Researcher: The target is N-alpha-acetyltransferase 15, NatA auxiliary subunit-like.

Target sequence: QRCYEHKQYRNGLKFCKQILSNPKFAEHGETLAMKGLTLNCLGKKEEAYDLVRRGLRNDLKSHVCWHVYGLLQRSDKKYDEAIKCYRNALKWDKDNLQILRDLSLLQIQMRDLEGYRVSCQGVHER

Starting minibinder sequence: LSRLWRAAKAFEYREIIEDLKELLRELDEEEREAEEEGDEERAEADREFKGIVRPRIRLLERILAQ

Predicted structure:
């Protein structure tokens, strides 16, 4: 399972690098964020943060970039920062079920039961 | 890159599962302490919260099993 996933990370990095090597897409925010997420899975956390921050500078209204930034913050146990990132992501894609799920899981970890119920109600009403 | 997203999410969900399991262990200890102090209201709150946490762990484990 991990061997398969590690291969997917390396293949995904090559694909991201290929996209980013084209001058037309060199600062494509979502591709930068995906490369950063992949580097985080490989343990290269500082590089991951740098890429995601660059992706956000290029596209401040990207729910993908904000979602990934939140995932990096959560992985670092920076729960308050991750919540801020997930809320920003939901600002730009209000009904995204994956972001709502990730937010509710984080609210459970923080023992924020009221926030958890609100996030779950948004998923249910859809 | 949907396969890449799924692999990265699987990595994140494994971390979340481990964190939630640690939360369950913390709630077990808190419940035990509340019972020793005779604080049944706090012990019951810990038990109820564990009932919220466990189904989320099971959901994530099902997602990873796909």
């Amino acid at each position: 399972q991990r061997c398969y996933e590690h291969k997917q990370y390396r293949n995904g990095l090559k694909f991201c690098k290929q996209i980013l090597s084209n001058p037309k897409f060199a600062e494509h925010g979502e591709t930068l964020a995906m490369k950063g997420l992949t580097l985080n899975c490989l343990g290269k956390k500082e590089e991951a943060y740098d890429l995601v921050r660059r992706g956000l500078r290029n596209d401040l209204k990207s729910h993908v970039c904000w979602h990934v930034y939140g995932l990096l913050q959560r992985s670092d146990k920076k729960y308050d920062e991750a919540i801020k990132c997930y809320r920003n992501a939901l600002k730009w894609d209000k009904d995204n079920l994956q972001i709502l799920r990730d937010l509710s899981l984080l609210q459970i970890q923080m023992r924020d039961l009221e926030g958890y119920r609100v996030s779950c109600q948004g998923v249910h009403e859809r | 890159l949907s396969r890449l997203w799924r692999a990265a999410k699987a990595f994140e969900y494994r971390e979340i599962i481990e964190d939630l399991k640690e939360l369950l262990r913390e709630l077990d200890e808190e419940e035990r302490e509340a019972e020793e102090e005779g604080d049944e209201e706090r012990a019951e709150a810990d038990r109820e919260f564990k009932g919220i946490v466990r189904p989320r762990i099971r959901l994530l484990e099902r997602i990873l099993a796909q």

Modeller: All structures and binding effects here are computed predictions, not experimental measurements.

Researcher: Do the binder replacements K9→N and I63→V compromise binding relative to the starting design?

Modeller: Yes, severely, by prediction. Binder K9 forms a salt bridge with target D102, while I63 only grazes target R101. The variant cannot be placed reliably, so its contacts are unknown, but the lost positive charge is a plausible cause. The starting design stays.

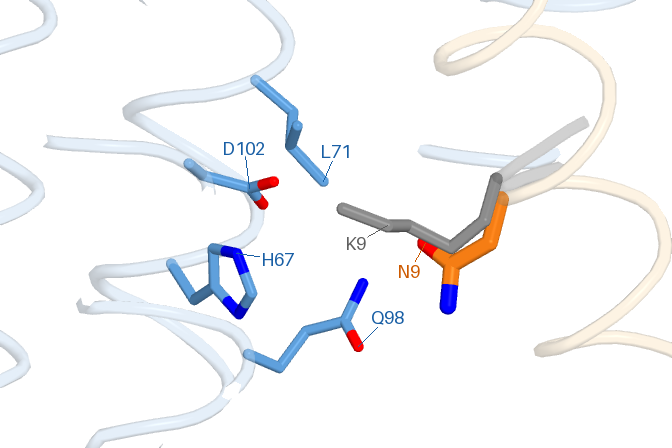
Binder K9→N is shown with the old side chain gray, the new one orange, and target H67, L71, Q98 and D102 blue. Each close-up shows one of several predicted models, with close polar atoms joined by dashes; a bond that most other predictions lack is treated as absent in the text.

Researcher: What happens to binding with F11→M and D19→Y?

Modeller: It likely drops sharply. Originally, binder F11 rests against target C41, and D19 pairs with target R74 and K77. No dependable arrangement emerges for the variant. Tyrosine cannot supply aspartate's negative charge, though either replacement could contribute.

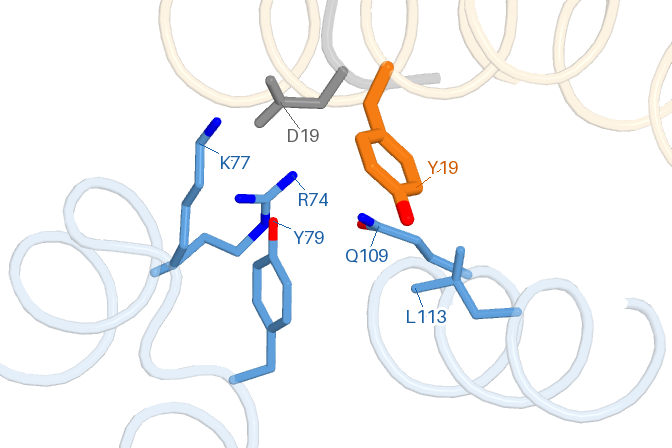
Binder D19→Y is shown with target R74, K77, Y79, Q109 and L113.

Researcher: Would F11→R with I52→G strengthen the binder's grip?

Modeller: No, the predicted grip is far weaker. R11 still meets target C41, but glycine gives up I52's contacts with target I108 and Y116 and may destabilize the second helix. The binder shifts, losing links to target R74, S75 and R111.

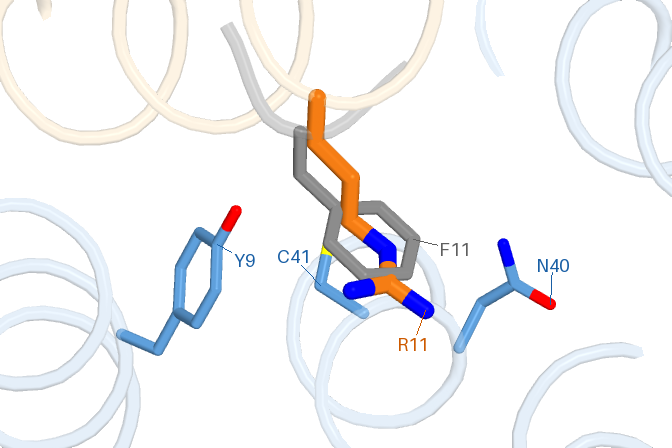
Binder F11→R is shown with target Y9, N40 and C41.

Researcher: Tell me plainly whether R3→P with L20→F helps or harms binding.

Modeller: It is predicted to help, and this becomes the best design so far. In the binder's first helix, L20 hardly reaches target L105, I108 and Q109, whereas the larger F20 settles against them. Position 3 stays marginal to the interface. Better filling of that largely nonpolar patch may outweigh the contacts lost elsewhere, although the replacements are not tested separately.

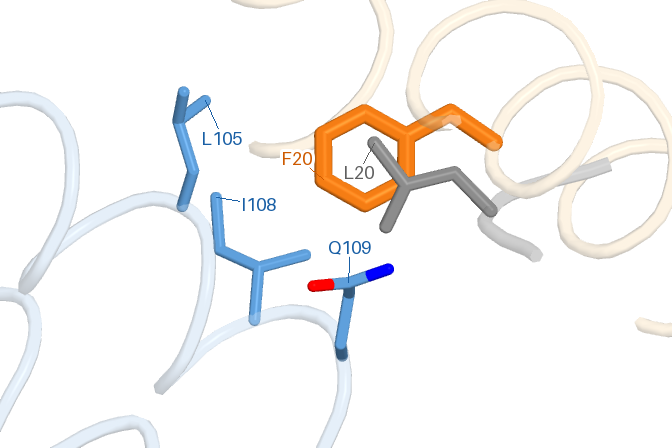
Binder L20→F is shown with target L105, I108 and Q109.

Researcher: Do R14→K and E26→L render the binder less effective?

Modeller: Yes, far less effective in the predictions. K14 keeps the salt bridge to target E5 but sits near the positive target R2. L26 loses the salt bridge to target R111 and finds no lasting substitute. Repulsion and lost attraction may add up.

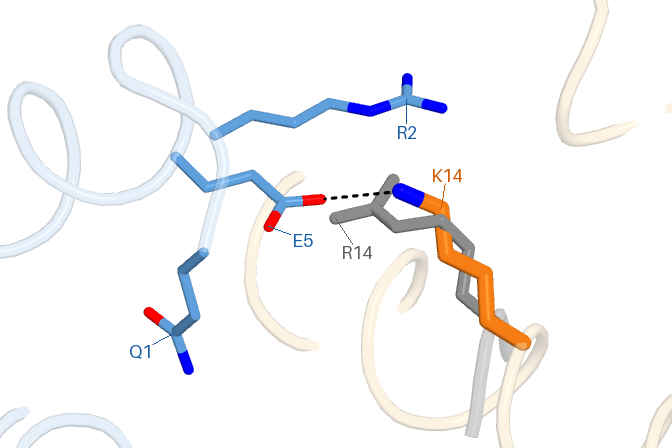
Binder R14→K is shown with target Q1, R2 and E5.

Researcher: Do A8→M and F11→M compromise binding relative to the best design so far?

Modeller: Yes, predicted binding suffers. M8 extends alanine's contact with target L37 to Y9, T38 and C41. M11 also meets C41, whereas F11 in the current design only skims target E5 and Y9. However, binder L4 loses target M34 and T38, and binder W5 loses target V68, so the gains may come at their neighbours' expense.

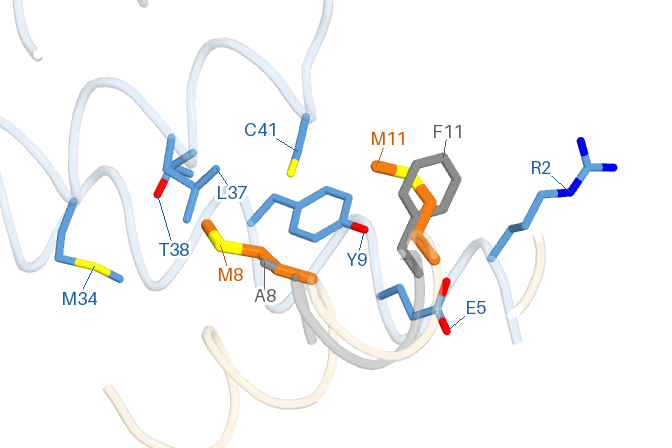
Binder A8→M and F11→M are shown with target Y9, L37, T38 and C41.

Researcher: What happens to binding in the variant with E26→L and V53→I?

Modeller: It likely goes down. Binder position 53 only brushes target I108 with either side chain, while L26 again forfeits the salt bridge to target R111. That makes the missing charge the likelier explanation.

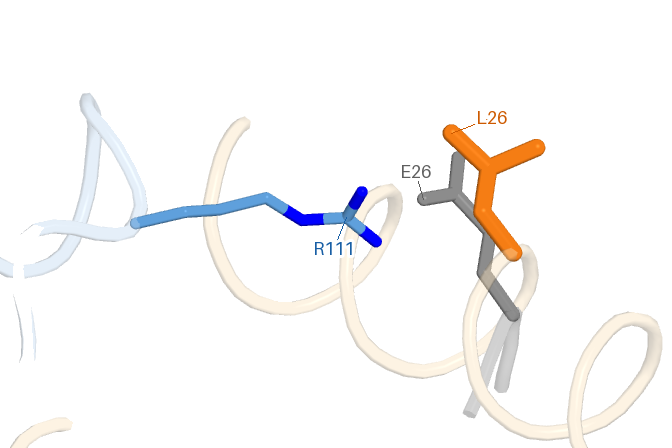
Binder E26→L is shown with target R111.

Researcher: Would W5→Q with F49→E strengthen the grip?

Modeller: No, it is expected to weaken greatly. Binder W5 lies against target M34, L37, H67, V68 and L71 and hydrogen-bonds to Q98. Binder F49 covers target I108, R111 and L113. The variant's placement is uncertain, but exchanging both rings for polar side chains probably removes important hydrophobic packing.

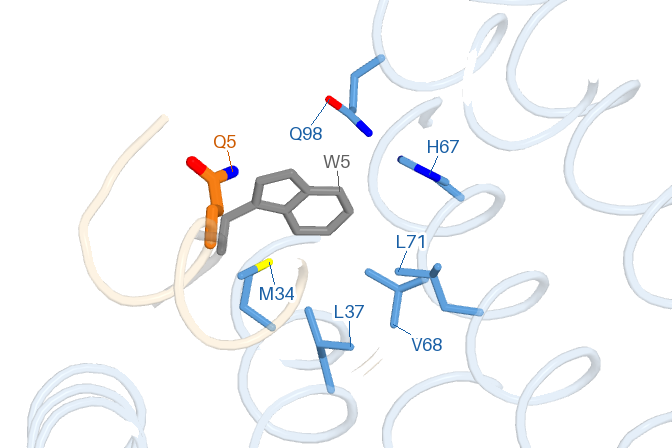
Binder W5→Q is shown with target M34, L37, H67, V68, L71 and Q98.

Researcher: Tell me plainly whether W5→Y with F11→M helps or harms.

Modeller: It harms predicted binding. Y5 touches target H67 and Q98 but lacks tryptophan's reach to M34, L37, V68 and L71. Binder M11 gains target C41, and binder Y13 hydrogen-bonds to target Q98, apparently too little to compensate for the smaller ring.

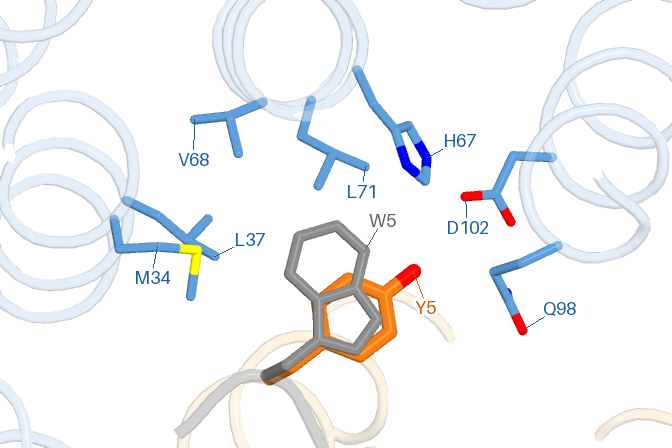
Binder W5→Y is shown with target M34, L37, H67, V68, L71 and Q98.

Researcher: Do E15→Q and E26→M make the binder less effective?

Modeller: Yes, less effective as modelled. In the best design so far, E15 forms a salt bridge with target R74, and E26 with target R111. The neutral replacements merely graze those arginines, suggesting that charge matters at one or both positions.

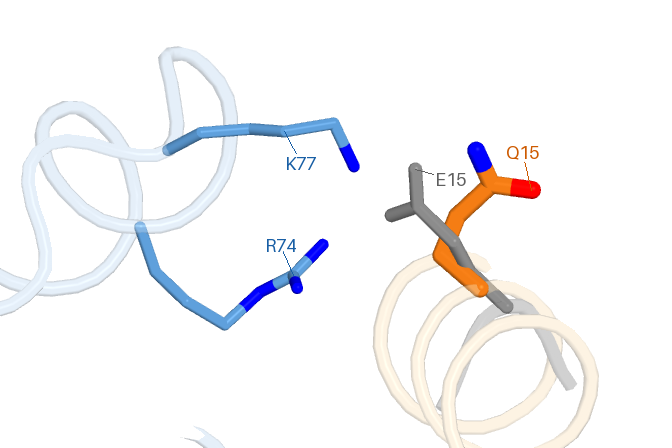
Binder E15→Q is shown with target R74 and K77.

Researcher: Does R14→E with I52→M compromise binding?

Modeller: Yes, computed binding is weaker. E14 turns a salt bridge with target E5 into a meeting of negative charges. M52 trades isoleucine's close fit against target I108 and Y116 for glancing contact with I108 and R111. Binder E26 also loses its bridge to R111, so several causes are possible.

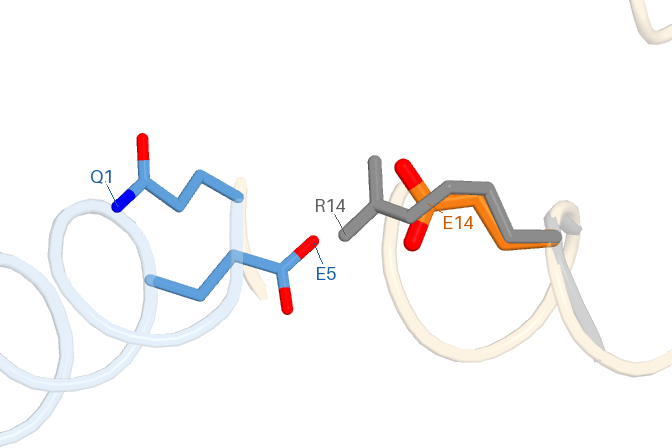
Binder R14→E is shown with target Q1 and E5.

Researcher: What happens to binding with A8→L and F11→H?

Modeller: It likely goes up, and both replacements carry forward. L8 keeps target L37 and adds Y9 and C41, while H11 rests on C41 instead of skimming target E5 and Y9. Binder W5 loses target L37 and V68. The methionine pair makes similar gains yet fares worse, so shape may matter: this pair preserves binder L4's contacts. Neither replacement can take sole credit.

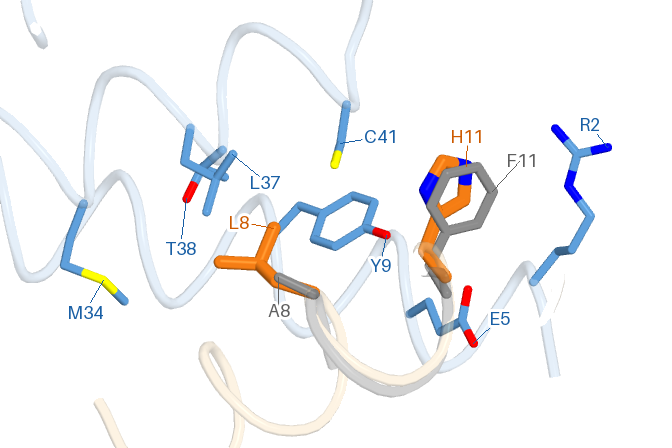
Binder A8→L and F11→H are shown with target Y9, L37, T38 and C41.

Researcher: Would K9→A with I16→L tighten the grip?

Modeller: No, the expected grip is much weaker. Alanine cannot keep K9's salt bridge to target D102, and leucine reshapes the side chain lying against target R74. There is no trustworthy bound arrangement, as with the earlier variant lacking K9, which implicates the lysine without isolating it.

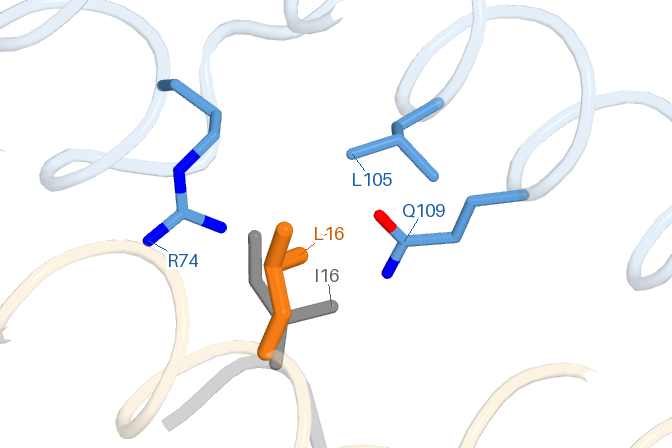
Binder I16→L is shown with target R74, L105 and Q109.

Researcher: Plainly, does P3→A with R56→F help or harm?

Modeller: It harms predicted binding greatly. Binder position 3 only brushes target Q8 either way. On the second helix, R56 lies along target L105 and I108 and hydrogen-bonds to Y116, but F56 keeps only I108. Binder I52 also loses I108 and Y116, suggesting that this helix sits less well.

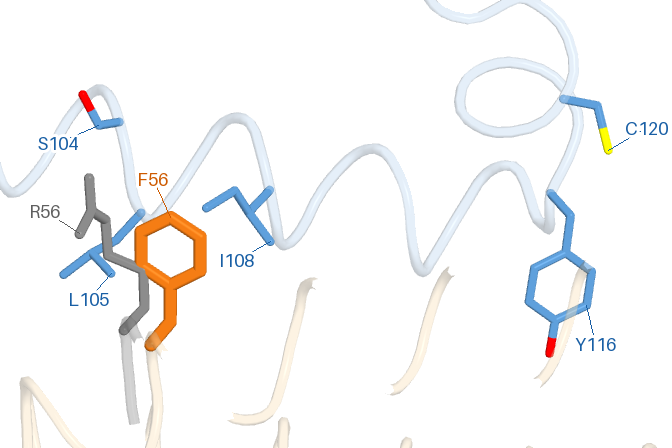
Binder R56→F is shown with target L105, I108 and Y116.

Researcher: Do F49→H and R56→H render the binder less effective?

Modeller: No, it is predicted to be more effective, making this the best design so far. H49 retains contact with target R111 and L113 and swaps packing against I108 for a hydrogen bond to its backbone. H56 keeps target L105 and I108 and now rests against Y116 instead of hydrogen-bonding to it. Compact rings with polar atoms may suit this mixed surface, though their separate effects are unknown and the first helix loses some links to target R74 and D102.

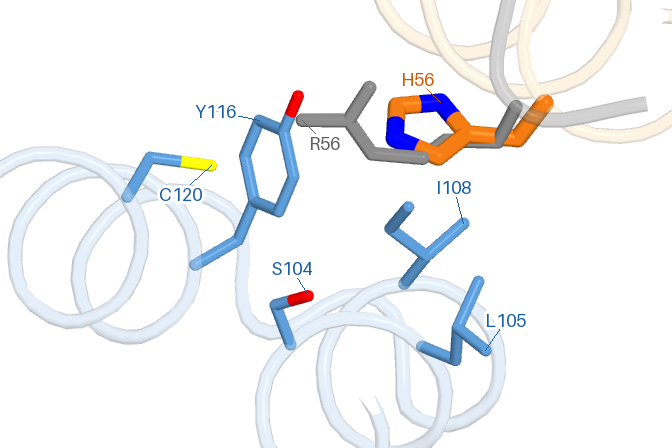
Binder R56→H is shown with target L105, I108 and Y116.

Researcher: Do L4→F and L27→M compromise binding relative to that design?

Modeller: No, predicted binding roughly matches it, and the replacements are not kept. F4 retains target G12 and exchanges Y9 for T38, while binder position 27 remains at the fringe of target R111. Gains elsewhere, including a hydrogen bond to target Y79, may offset lost contacts with target F15 and L71.

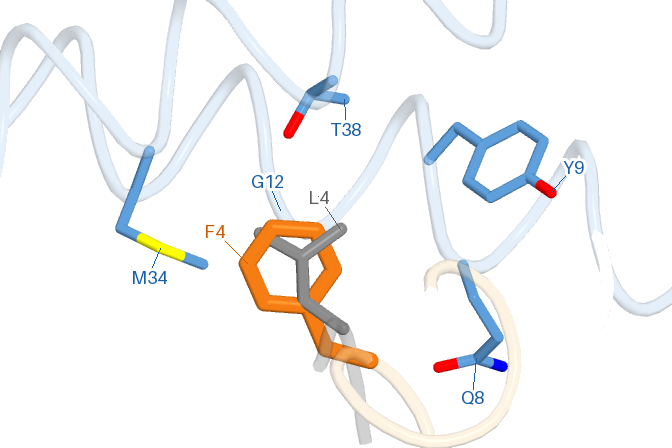
Binder L4→F is shown with target Q8, Y9, G12, M34 and T38.

Researcher: What happens to binding with R14→I and F20→S?

Modeller: It likely falls steeply. I14 loses the salt bridge to target E5. Small, polar S20 scarcely reaches target Q109 and leaves L105 and I108, which the phenyl ring covered. Both losses plausibly contribute.

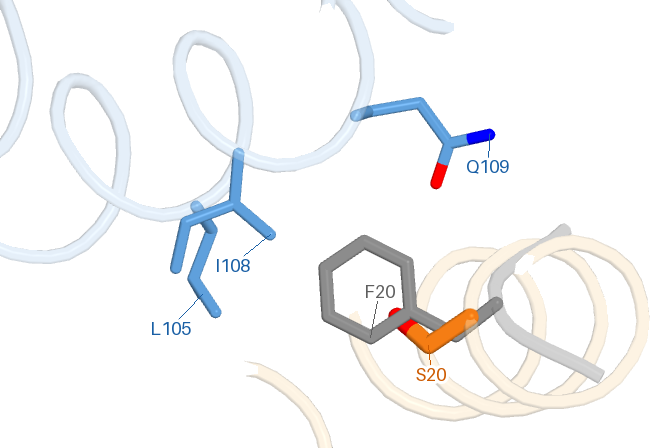
Binder F20→S is shown with target L105, I108 and Q109.

Researcher: Would A7→I with F20→M strengthen the grip?

Modeller: No, the modelled grip weakens. I7 keeps target Q8 and adds Y9, but binder L4 loses that same tyrosine. M20 holds target L105 and I108 while giving up Q109. Crowding around Y9, a poorer fit from flexible methionine, or both could explain it.

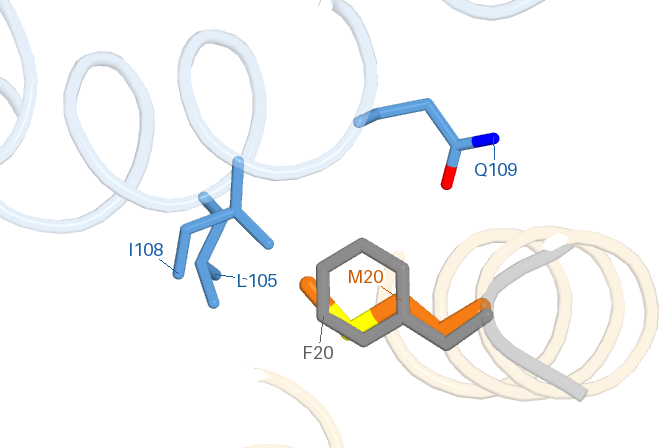
Binder F20→M is shown with target L105, I108 and Q109.

Researcher: Which design is best overall?

Modeller: The one carrying R3→P, A8→L, F11→H, L20→F, F49→H and R56→H. Its predicted binding is far better than the starting design's, and its interface is modelled with confidence.

Final sequence: LSPLWRALKAHEYREIIEDFKELLRELDEEEREAEEEGDEERAEADREHKGIVRPHIRLLERILAQ

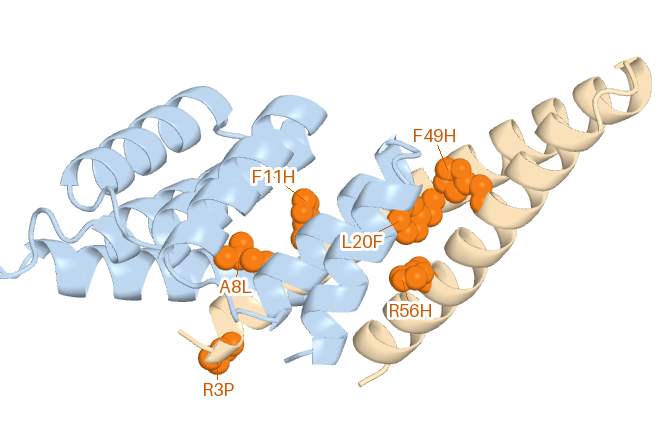
The whole complex is shown with the target pale blue, the binder pale orange, and the side chains that differ from the start as orange spheres.

Researcher: What does this target want from a binder?

Modeller: The predictions favor well-fitted nonpolar contacts supported by matching charges, though paired replacements make each position's role an inference. On the binder's first helix, they favor a large aromatic W5 against target M34, H67 and L71, with L8 and H11 around target C41, and F20 over target L105, I108 and Q109. On the second, they favor compact H49 and H56 flanking a branched, nonpolar I52 around target I108, L113 and Y116.

The favored charges are binder K9 facing target D102, R14 facing target E5, and E26 facing target R111, with less direct support for D19 near target R74 and K77. The predictions argue against neutralizing or reversing these charges, shrinking binder positions 5 or 20, or putting glycine or methionine at 52 or phenylalanine at 56. They also caution against bulk that gains contacts while costing binder L4 its own.